The starting design is an antibody Fv directed at a transcription factor zinc-finger domain-containing protein from the Nitrospinae/Tectomicrobia group.

Target sequence: MTADERRLLCPTCGMMIPIPDGTRPGDMFECPNCAGIMLRLGEKNGEEVLLPVQMISCPSCGERIPIDEETPVGTAVRHDGVDYVLTKEFGAFALEAV

Starting design: VH: QVQLQESGPGLVKPSETLSLTCAVSGYSDLSDFVVGWIRQPPGKGLEWIGSIDYGGSTFYNPSLKSRVTISVDTSKNQFSLKLSSVTAADTAVYYCAGRNKGNRKKVNWGQGTLVTVSS VL: QSVLTQPPSVSAAPGQKVTISCSGSSSNIGSGFVSWYQQLPGTAPKRLIYDYNKRSSGIPDRFSGSKSGTSATLGITGLQTGDEADYYCGTDDDDYDYVFGGGTKLEIK

The two are predicted to dock like this:
């Protein structure tokens, strides 16, 4: 008899990874196989999926802001009372105050 | 003040792997840092190769991705570029350039290093 | 051809002004942000402008940037002999992630 373990595909490494107990939709966790890669439990077409997340330091307060990798450039982001726009340079995200 | 310096062999034989290191100095906290690798063939324009943040997330030029590996060694504050299966077309000056995600007013460039691919 | 199109060269006399264009598409400039880079002879590039109109630290205000539709423009006023350089635009792109224009040589005559 085997215990039912919830596993989903990590889009970064391609491995089926275990989902931590108590993880709810929208929660984030680090891929146990990919050092430093953050994932969000999301949903596509009624099925659970893992979505890659970039962590960006808030320019105003220094706290790390999770930004889903699929987020379009130009998206408005509000943090610590400051409005930002999401931008990129050299392929990596950044936040620019509006 | 943050300084970047490229290093590695200046001559690489065809079909071998080009390997460069970018050392970052003059800074106490690189946790928000991003390094990009850019190359420039002699007499030609700039081409972005790929980038990596200090946490290890990589972003690659799709036209080069099958041959490129970019990595970071956080214990040494060193960023590495490997380009496999090189040809004469890979002869170029290779630059590393770095920025913080939070303080966007400055991009720091290394001085560049010429890598020649020849037998 | 380059994904971003720049004129190969422009020329002007000291004290004059010039503009340098960068033509792209909805896949890059139209939905994204543009940087401009100066490369003096024999040196590494340096970024002049980011997010299409913001100057990098230490860049004088005679350098300016703008964007309209799928094109971006670098403006340089009060031209000096030290401005003779190659100028590149750069931007994120839906297909290529980050691309540079082909470059524009500014000659000061």
């Amino acid at each position: 008899m085997t215990a039912d373990e919830r596993r989903l595909l990590c889009p970064t490494c391609g491995m089926m990874i275990p989902i931590p107990d108590g993880t709810r939709p929208g929660d984030m966790f680090e891929c146990p196989n990919c050092a430093g890669i953050m994932l969000r439990l999301g949903e596509k077409n009624g099925e659970e999926v893992l979505l890659p997340v970039q962590m960006i330091s808030c320019p105003s307060c220094g706290e790390r802001i999770p930004i889903d990798e699929e987020t379009p450039v130009g998206t408005a982001v509000r943090h610590d009372g400051v409005d930002y726009v999401l931008t990129k340079e050299f392929g990596a995200f950044a936040l620019e105050a509006v | 003040q943050v300084q970047l310096q490229e290093s590695g062999p200046g001559l690489v034989k065809p079909s071998e792997t080009l390997s460069l290191t970018c050392a970052v100095s003059g800074y106490s906290d690189l946790s928000d840092f991003v390094v990009g690798w850019i190359r420039q063939p002699p007499g030609k324009g700039l081409e972005w190769i790929g980038s990596i943040d200090y946490g290890g997330s990589t972003f690659y030029n799709p036209s080069l991705k099958s041959r490129v590996t970019i990595s970071v060694d956080t214990s040494k504050n060193q960023f590495s570029l490997k380009l496999s299966s090189v040809t004469a077309a890979d002869t170029a000056v290779y630059y590393c350039a770095g920025r913080n995600k939070g303080n966007r007013k400055k991009v720091n460039w290394g001085q560049g290093t010429l890598v020649t691919v020849s037998s | 051809q380059s994904v971003l199109t720049q004129p190969p060269s422009v020329s002007a006399a000291p004290g004059q002004k010039v503009t340098i264009s960068c033509s792209g598409s909805s896949s890059n400039i139209g939905s994204g942000f543009v940087s401009w880079y100066q490369q003096l002879p024999g040196t590494a590039p340096k970024r002049l402008i980011y997010d299409y109109n913001k100057r990098s630290s230490g860049i004088p205000d005679r350098f300016s940037g703008s964007k309209s539709g799928t094109s971006a423009t670098l403006g340089i006023t009060g031209l000096q002999t030290g401005d003779e350089a190659d100028y590149y635009c750069g931007t994120d792109d839906d297909d290529y992630d980050y691309v540079f224009g082909g470059g524009t040589k500014l000659e000061i005559k």

Numbering runs sequentially along each chain, not by an antibody scheme. However plausible, the structures and binding effects described here are computed, not measured.

The Fv sits over the target's T87 to E96, two strands joined by a short loop. Target F90, in that loop, lies among heavy-chain I38, W48 and S51 and light-chain Y37 and Y98. Its neighbour E89 forms salt bridges with heavy-chain R99 and R104 and light-chain R47. Light-chain F33 covers target V73, V85 and T87.

## Step 1: heavy-chain F59K

Heavy-chain F59K ranks worse than the parent, the best design so far. The phenylalanine rests on target G91 and A92. Lysine trades this for a salt bridge with target E69 and approaches the like-charged target K88. The new ion pair apparently cannot replace the ring's packing.

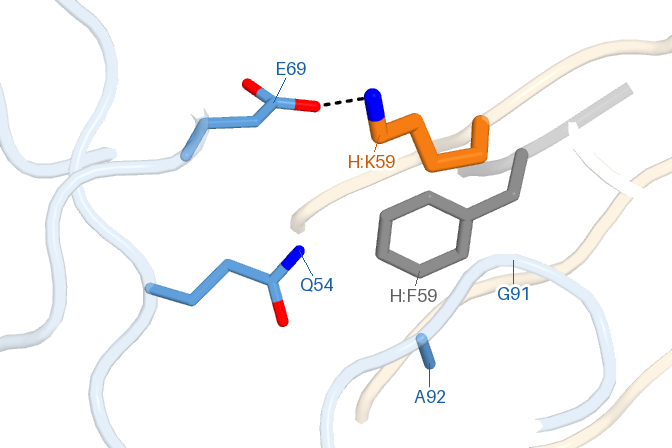
Heavy-chain F59K, old side chain gray and new orange, with target Q54, E69, G91 and A92 in blue. Here and below, any dashes link polar atoms that lie close in one sampled model; the text counts only contacts that most of the models share.

## Step 2: heavy-chain G55L + light-chain S35R

With heavy-chain G55L + light-chain S35R, the design ranks far worse. In the parent, the glycine grazes target A35 and G36, and the serine hydrogen-bonds to target E89. The variant cannot be placed reliably. Either larger side chain might crowd the interface.

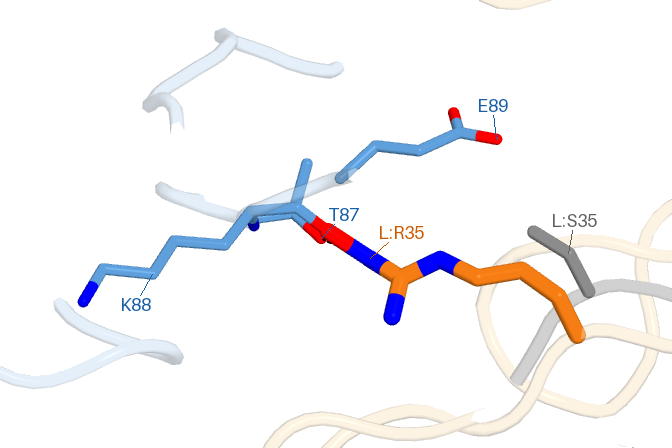
Light-chain S35R beside target T87, K88 and E89.

## Step 3: heavy-chain G102S + light-chain Y50L

Heavy-chain G102S + light-chain Y50L ranks worse. The original residues only brush target P59 and E96, respectively, and the variant's position on the target is uncertain. Such faint contacts do not explain the loss.

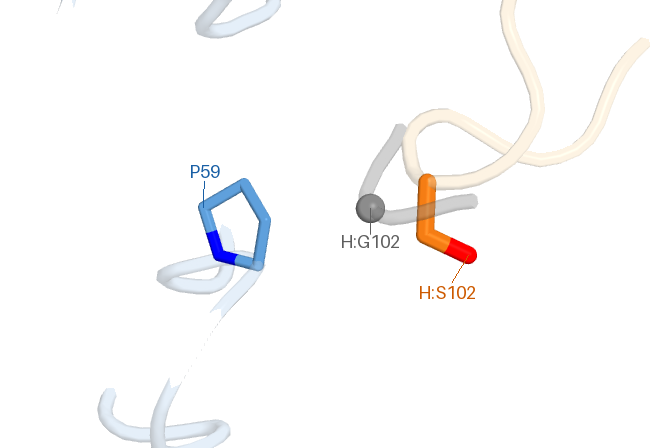
Heavy-chain G102S near target P59.

## Step 4: heavy-chain D32R

The charge reversal heavy-chain D32R ranks far worse. Aspartate lies against target S57 and hydrogen-bonds to its backbone, whereas arginine yields no dependable model of the complex. Losing the short, acidic side chain may be the cause.

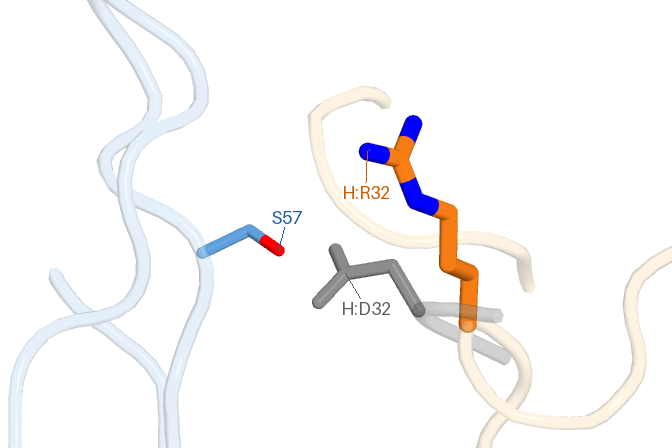
Heavy-chain D32R laid onto the parent's pose, with target S57.

## Step 5: heavy-chain S51G + light-chain Y50H

Combining heavy-chain S51G + light-chain Y50H gives a far worse ranking. The serine touches target F90 and hydrogen-bonds to its backbone, while the tyrosine hardly reaches target E96. Lost support for F90 is a reasonable suspect, but the variant has no trustworthy pose and neither substitution is tested alone.

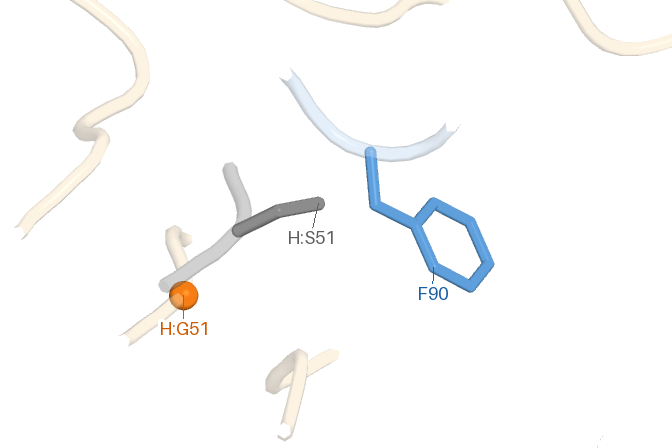
Heavy-chain S51G next to target F90.

## Step 6: light-chain S31H

Light-chain S31H ranks about level with the parent and is not kept. Histidine settles against target V73, which serine only skims, and heavy-chain W48 gains contact with target G91. The extra contact brings no evident predicted benefit.

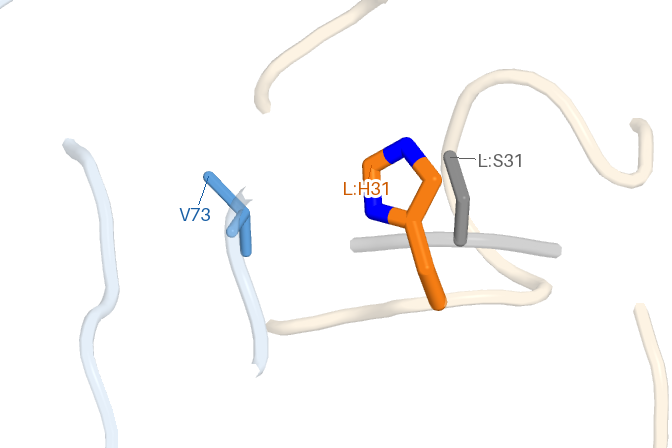
Light-chain S31H with target V73.

## Step 7: heavy-chain R99I + R104Y

Heavy-chain R99I + R104Y leaves the ranking about unchanged, and the parent stays. Both arginines' salt bridges to target E89 go, as does that of light-chain R47. Instead, isoleucine meets target E89 and F90, while tyrosine lies along target T87, E89 and A94, hydrogen-bonding to E89 and to the backbone of K88 and E89. Packing and neutral hydrogen bonds seem able to replace charge pairing here, though contacts also shift elsewhere.

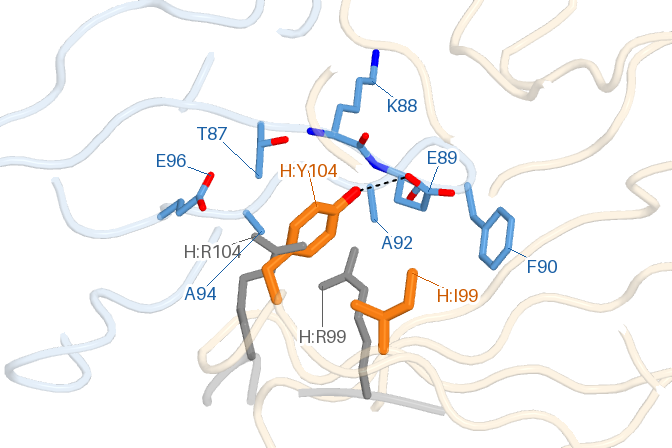
Heavy-chain R99I + R104Y among target T87, K88, E89, F90 and A94.

## Step 8: heavy-chain D32S

Heavy-chain D32S ranks far worse. The parent's contact with target S57 gives way to a complex with no reliable arrangement. Since small serine fares as poorly as arginine, loss of the aspartate is a likelier explanation than bulk.

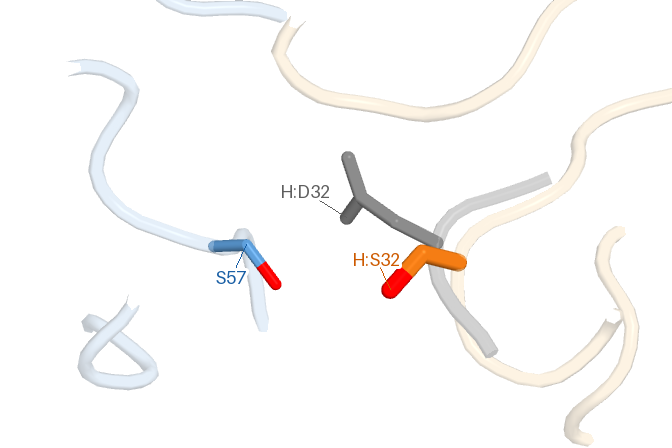
Heavy-chain D32S superposed on the parent's pose, with target S57.

## Step 9: heavy-chain R99Y

Heavy-chain R99Y ranks better and becomes the parent. Tyrosine keeps the packing and backbone hydrogen bond with target E89, but gives up the salt bridge and the bond to target A92. Heavy-chain K101 moves from target I56 to A94 and hydrogen-bonds to the backbone of target F93. With other arginines already near E89, an uncharged residue may fit more comfortably.

Heavy-chain D32 also loses its hold on target S57, so that contact alone cannot explain steps 4 and 8.

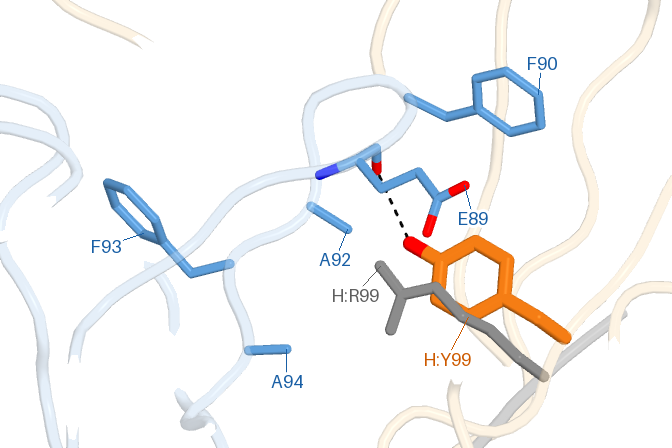
Heavy-chain R99Y with target E89, F90, A92, F93 and A94.

## Step 10: heavy-chain F59L

Against the new parent, heavy-chain F59L ranks far worse. Phenylalanine spans target Q54, G91 and A92, but leucine reaches only G91. Heavy-chain K101 loses target F93 and A94, and gains elsewhere, including a salt bridge from heavy-chain D32 to target R64, do not compensate. Together with step 1, this suggests a need for a broad, flat ring beyond mere hydrophobicity.

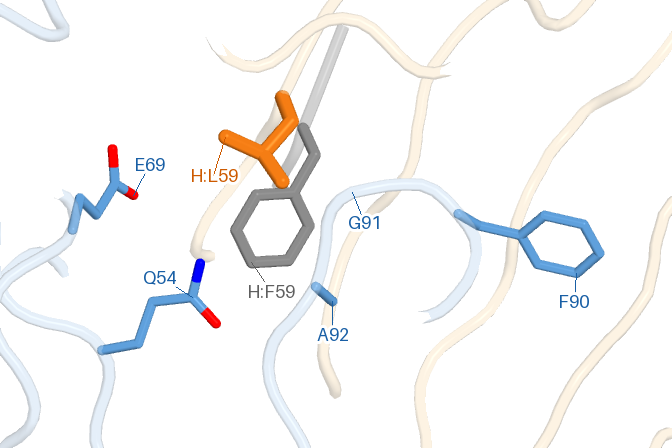
Heavy-chain F59L facing target Q54, G91 and A92.

## Step 11: light-chain Y98F

The ranking hardly moves with light-chain Y98F, which is not adopted. Either ring leans on target F90, so the hydroxyl appears dispensable.

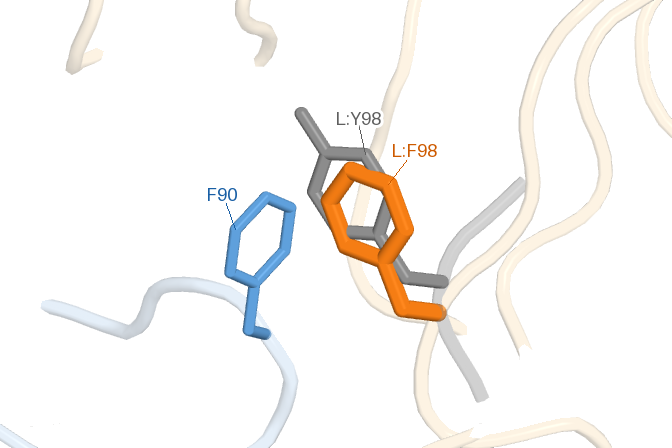
Light-chain Y98F beside target F90.

## Step 12: heavy-chain K101R + light-chain G32Y

Heavy-chain K101R + light-chain G32Y ranks better, and both substitutions carry forward. Arginine retains lysine's contacts with target A94 and the F93 backbone while also reaching target I56. Tyrosine lies against target V73 and K88, where glycine scarcely met V73. Both cover more target surface, a plausible source of the gain, but their shares cannot be separated.

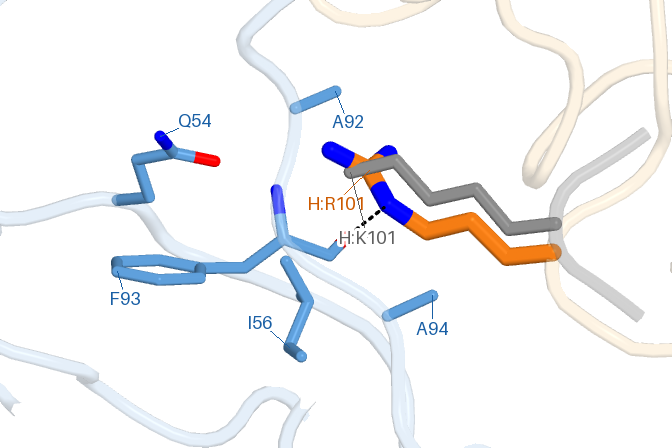
Heavy-chain K101R with target I56, F93 and A94.

## Step 13: heavy-chain R104I + light-chain D92S

The pair heavy-chain R104I + light-chain D92S ranks worse. Isoleucine forfeits salt bridges to target E89 and E96. Serine loses the aspartate's packing against target K88 and its hydrogen bond to the G91 backbone. Both new residues make only glancing contact, and these losses probably outweigh hydrogen bonds gained elsewhere.

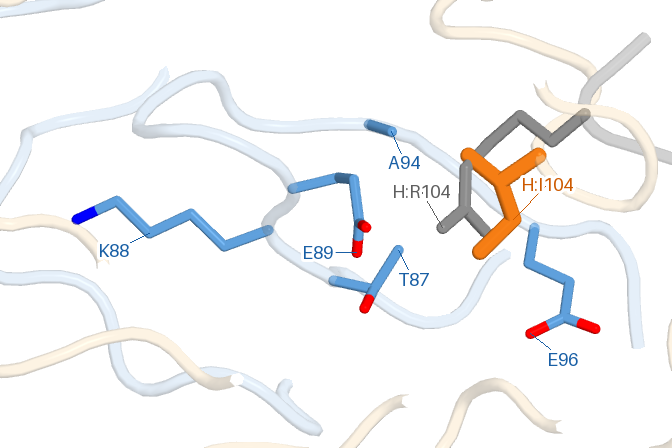
Heavy-chain R104I near target T87, E89, A94 and E96.

## Step 14: heavy-chain F33V + S57T

Heavy-chain F33V + S57T ranks much like the parent and is set aside. Neither residue at heavy-chain 33 steadily touches the target. Threonine adds a hydrogen bond to the backbone of target G36, while light-chain K54 loses its salt bridge to target E96, possibly an even trade.

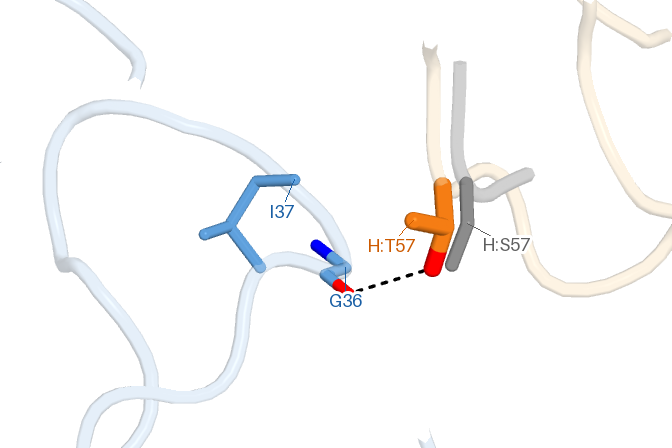
Heavy-chain S57T beside target G36 and I37.

## Step 15: light-chain D51T + Y98W

With light-chain D51T + Y98W, the design ranks far worse. Threonine removes a like charge near target E96 but loses a hydrogen bond to target T87. Tryptophan touches target E89 as well as F90. Meanwhile, light-chain Y32 loses target K88, and light-chain D92 its bond to target G91. The missing T87 bond, the larger ring or both could be responsible.

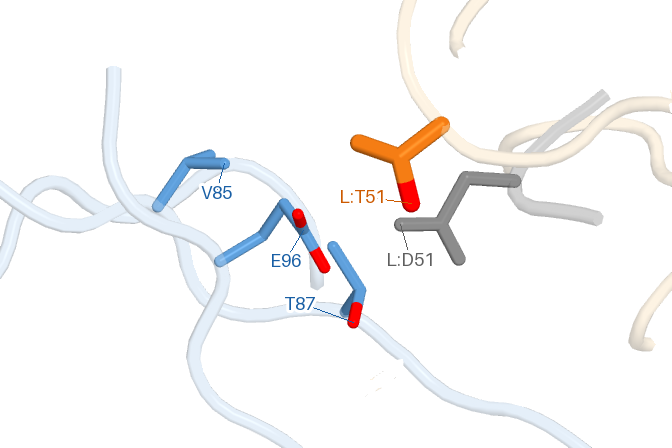
Light-chain D51T with target V85, T87 and E96.

## Step 16: light-chain S31N

Light-chain S31N makes no clear difference to the ranking and is dropped. Asparagine, like serine, only skims target V73. As in step 6, this position seems tolerant.

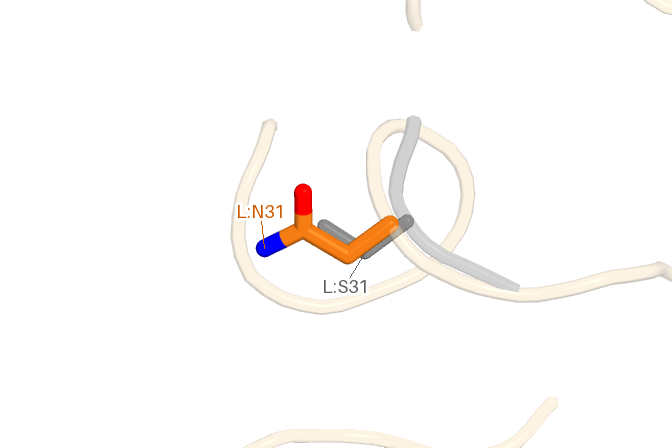
Light-chain S31N, with no target residue close enough to draw.

## Step 17: heavy-chain Y99L

Heavy-chain Y99L ranks about the same, so tyrosine stays. Leucine lacks the hydrogen bond to the backbone of target E89 but nestles against both E89 and F90. Neither the ring nor that bond appears essential.

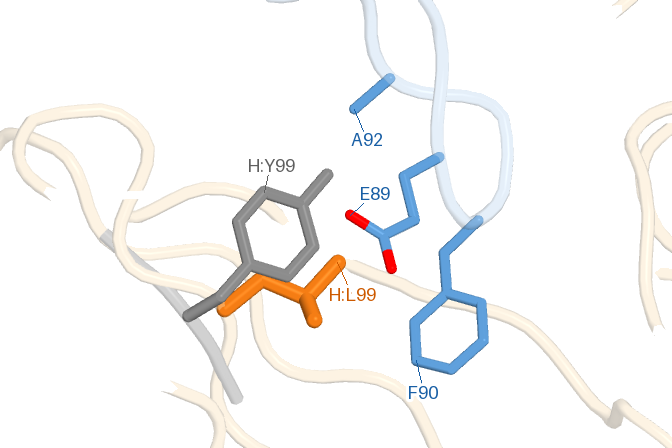
Heavy-chain Y99L with target E89, F90 and A92.

## The resulting design

The best design comes from step 12 and carries heavy-chain R99Y + K101R and light-chain G32Y. It ranks far better than the start, and its interface is predicted with moderate confidence.

Final design: VH: QVQLQESGPGLVKPSETLSLTCAVSGYSDLSDFVVGWIRQPPGKGLEWIGSIDYGGSTFYNPSLKSRVTISVDTSKNQFSLKLSSVTAADTAVYYCAGYNRGNRKKVNWGQGTLVTVSS VL: QSVLTQPPSVSAAPGQKVTISCSGSSSNIGSYFVSWYQQLPGTAPKRLIYDYNKRSSGIPDRFSGSKSGTSATLGITGLQTGDEADYYCGTDDDDYDYVFGGGTKLEIK

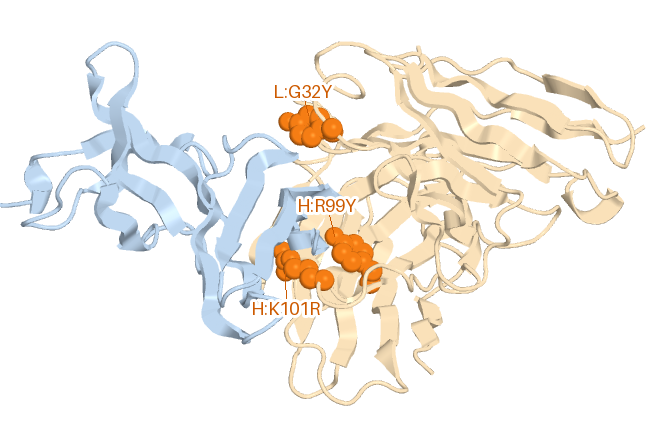
The whole final complex, target pale blue and binder pale orange, with side chains that differ from the start as orange spheres.

## What the target wants

The predictions favor enclosing target F90 with hydrophobic side chains at heavy-chain 38 and 48 and light-chain 98, with heavy-chain S51 bonding to its backbone. They also favor phenylalanine at heavy-chain 59, across target G91 and A92, and aspartate at heavy-chain 32, for reasons the contacts leave unclear.

Beside target E89, they prefer an uncharged packing residue, tyrosine or leucine, at heavy-chain 99. In the best design, heavy-chain R104 and light-chain R47 and K54 balance the charges of target E89 and E96. Heavy-chain R101 and light-chain Y32, favored as a pair, extend coverage over target I56, V73 and K88. Changes tried at light-chain 31 and heavy-chain 33 and 57 offer little.

The predictions argue against replacing heavy-chain D32 or F59. Less firmly, because the evidence comes from paired substitutions, they discourage stripping polar contacts from heavy-chain S51 and R104 or light-chain D51 and D92, replacing heavy-chain G102 or light-chain Y50, and adding bulk at heavy-chain 55 or light-chain 35 and 98.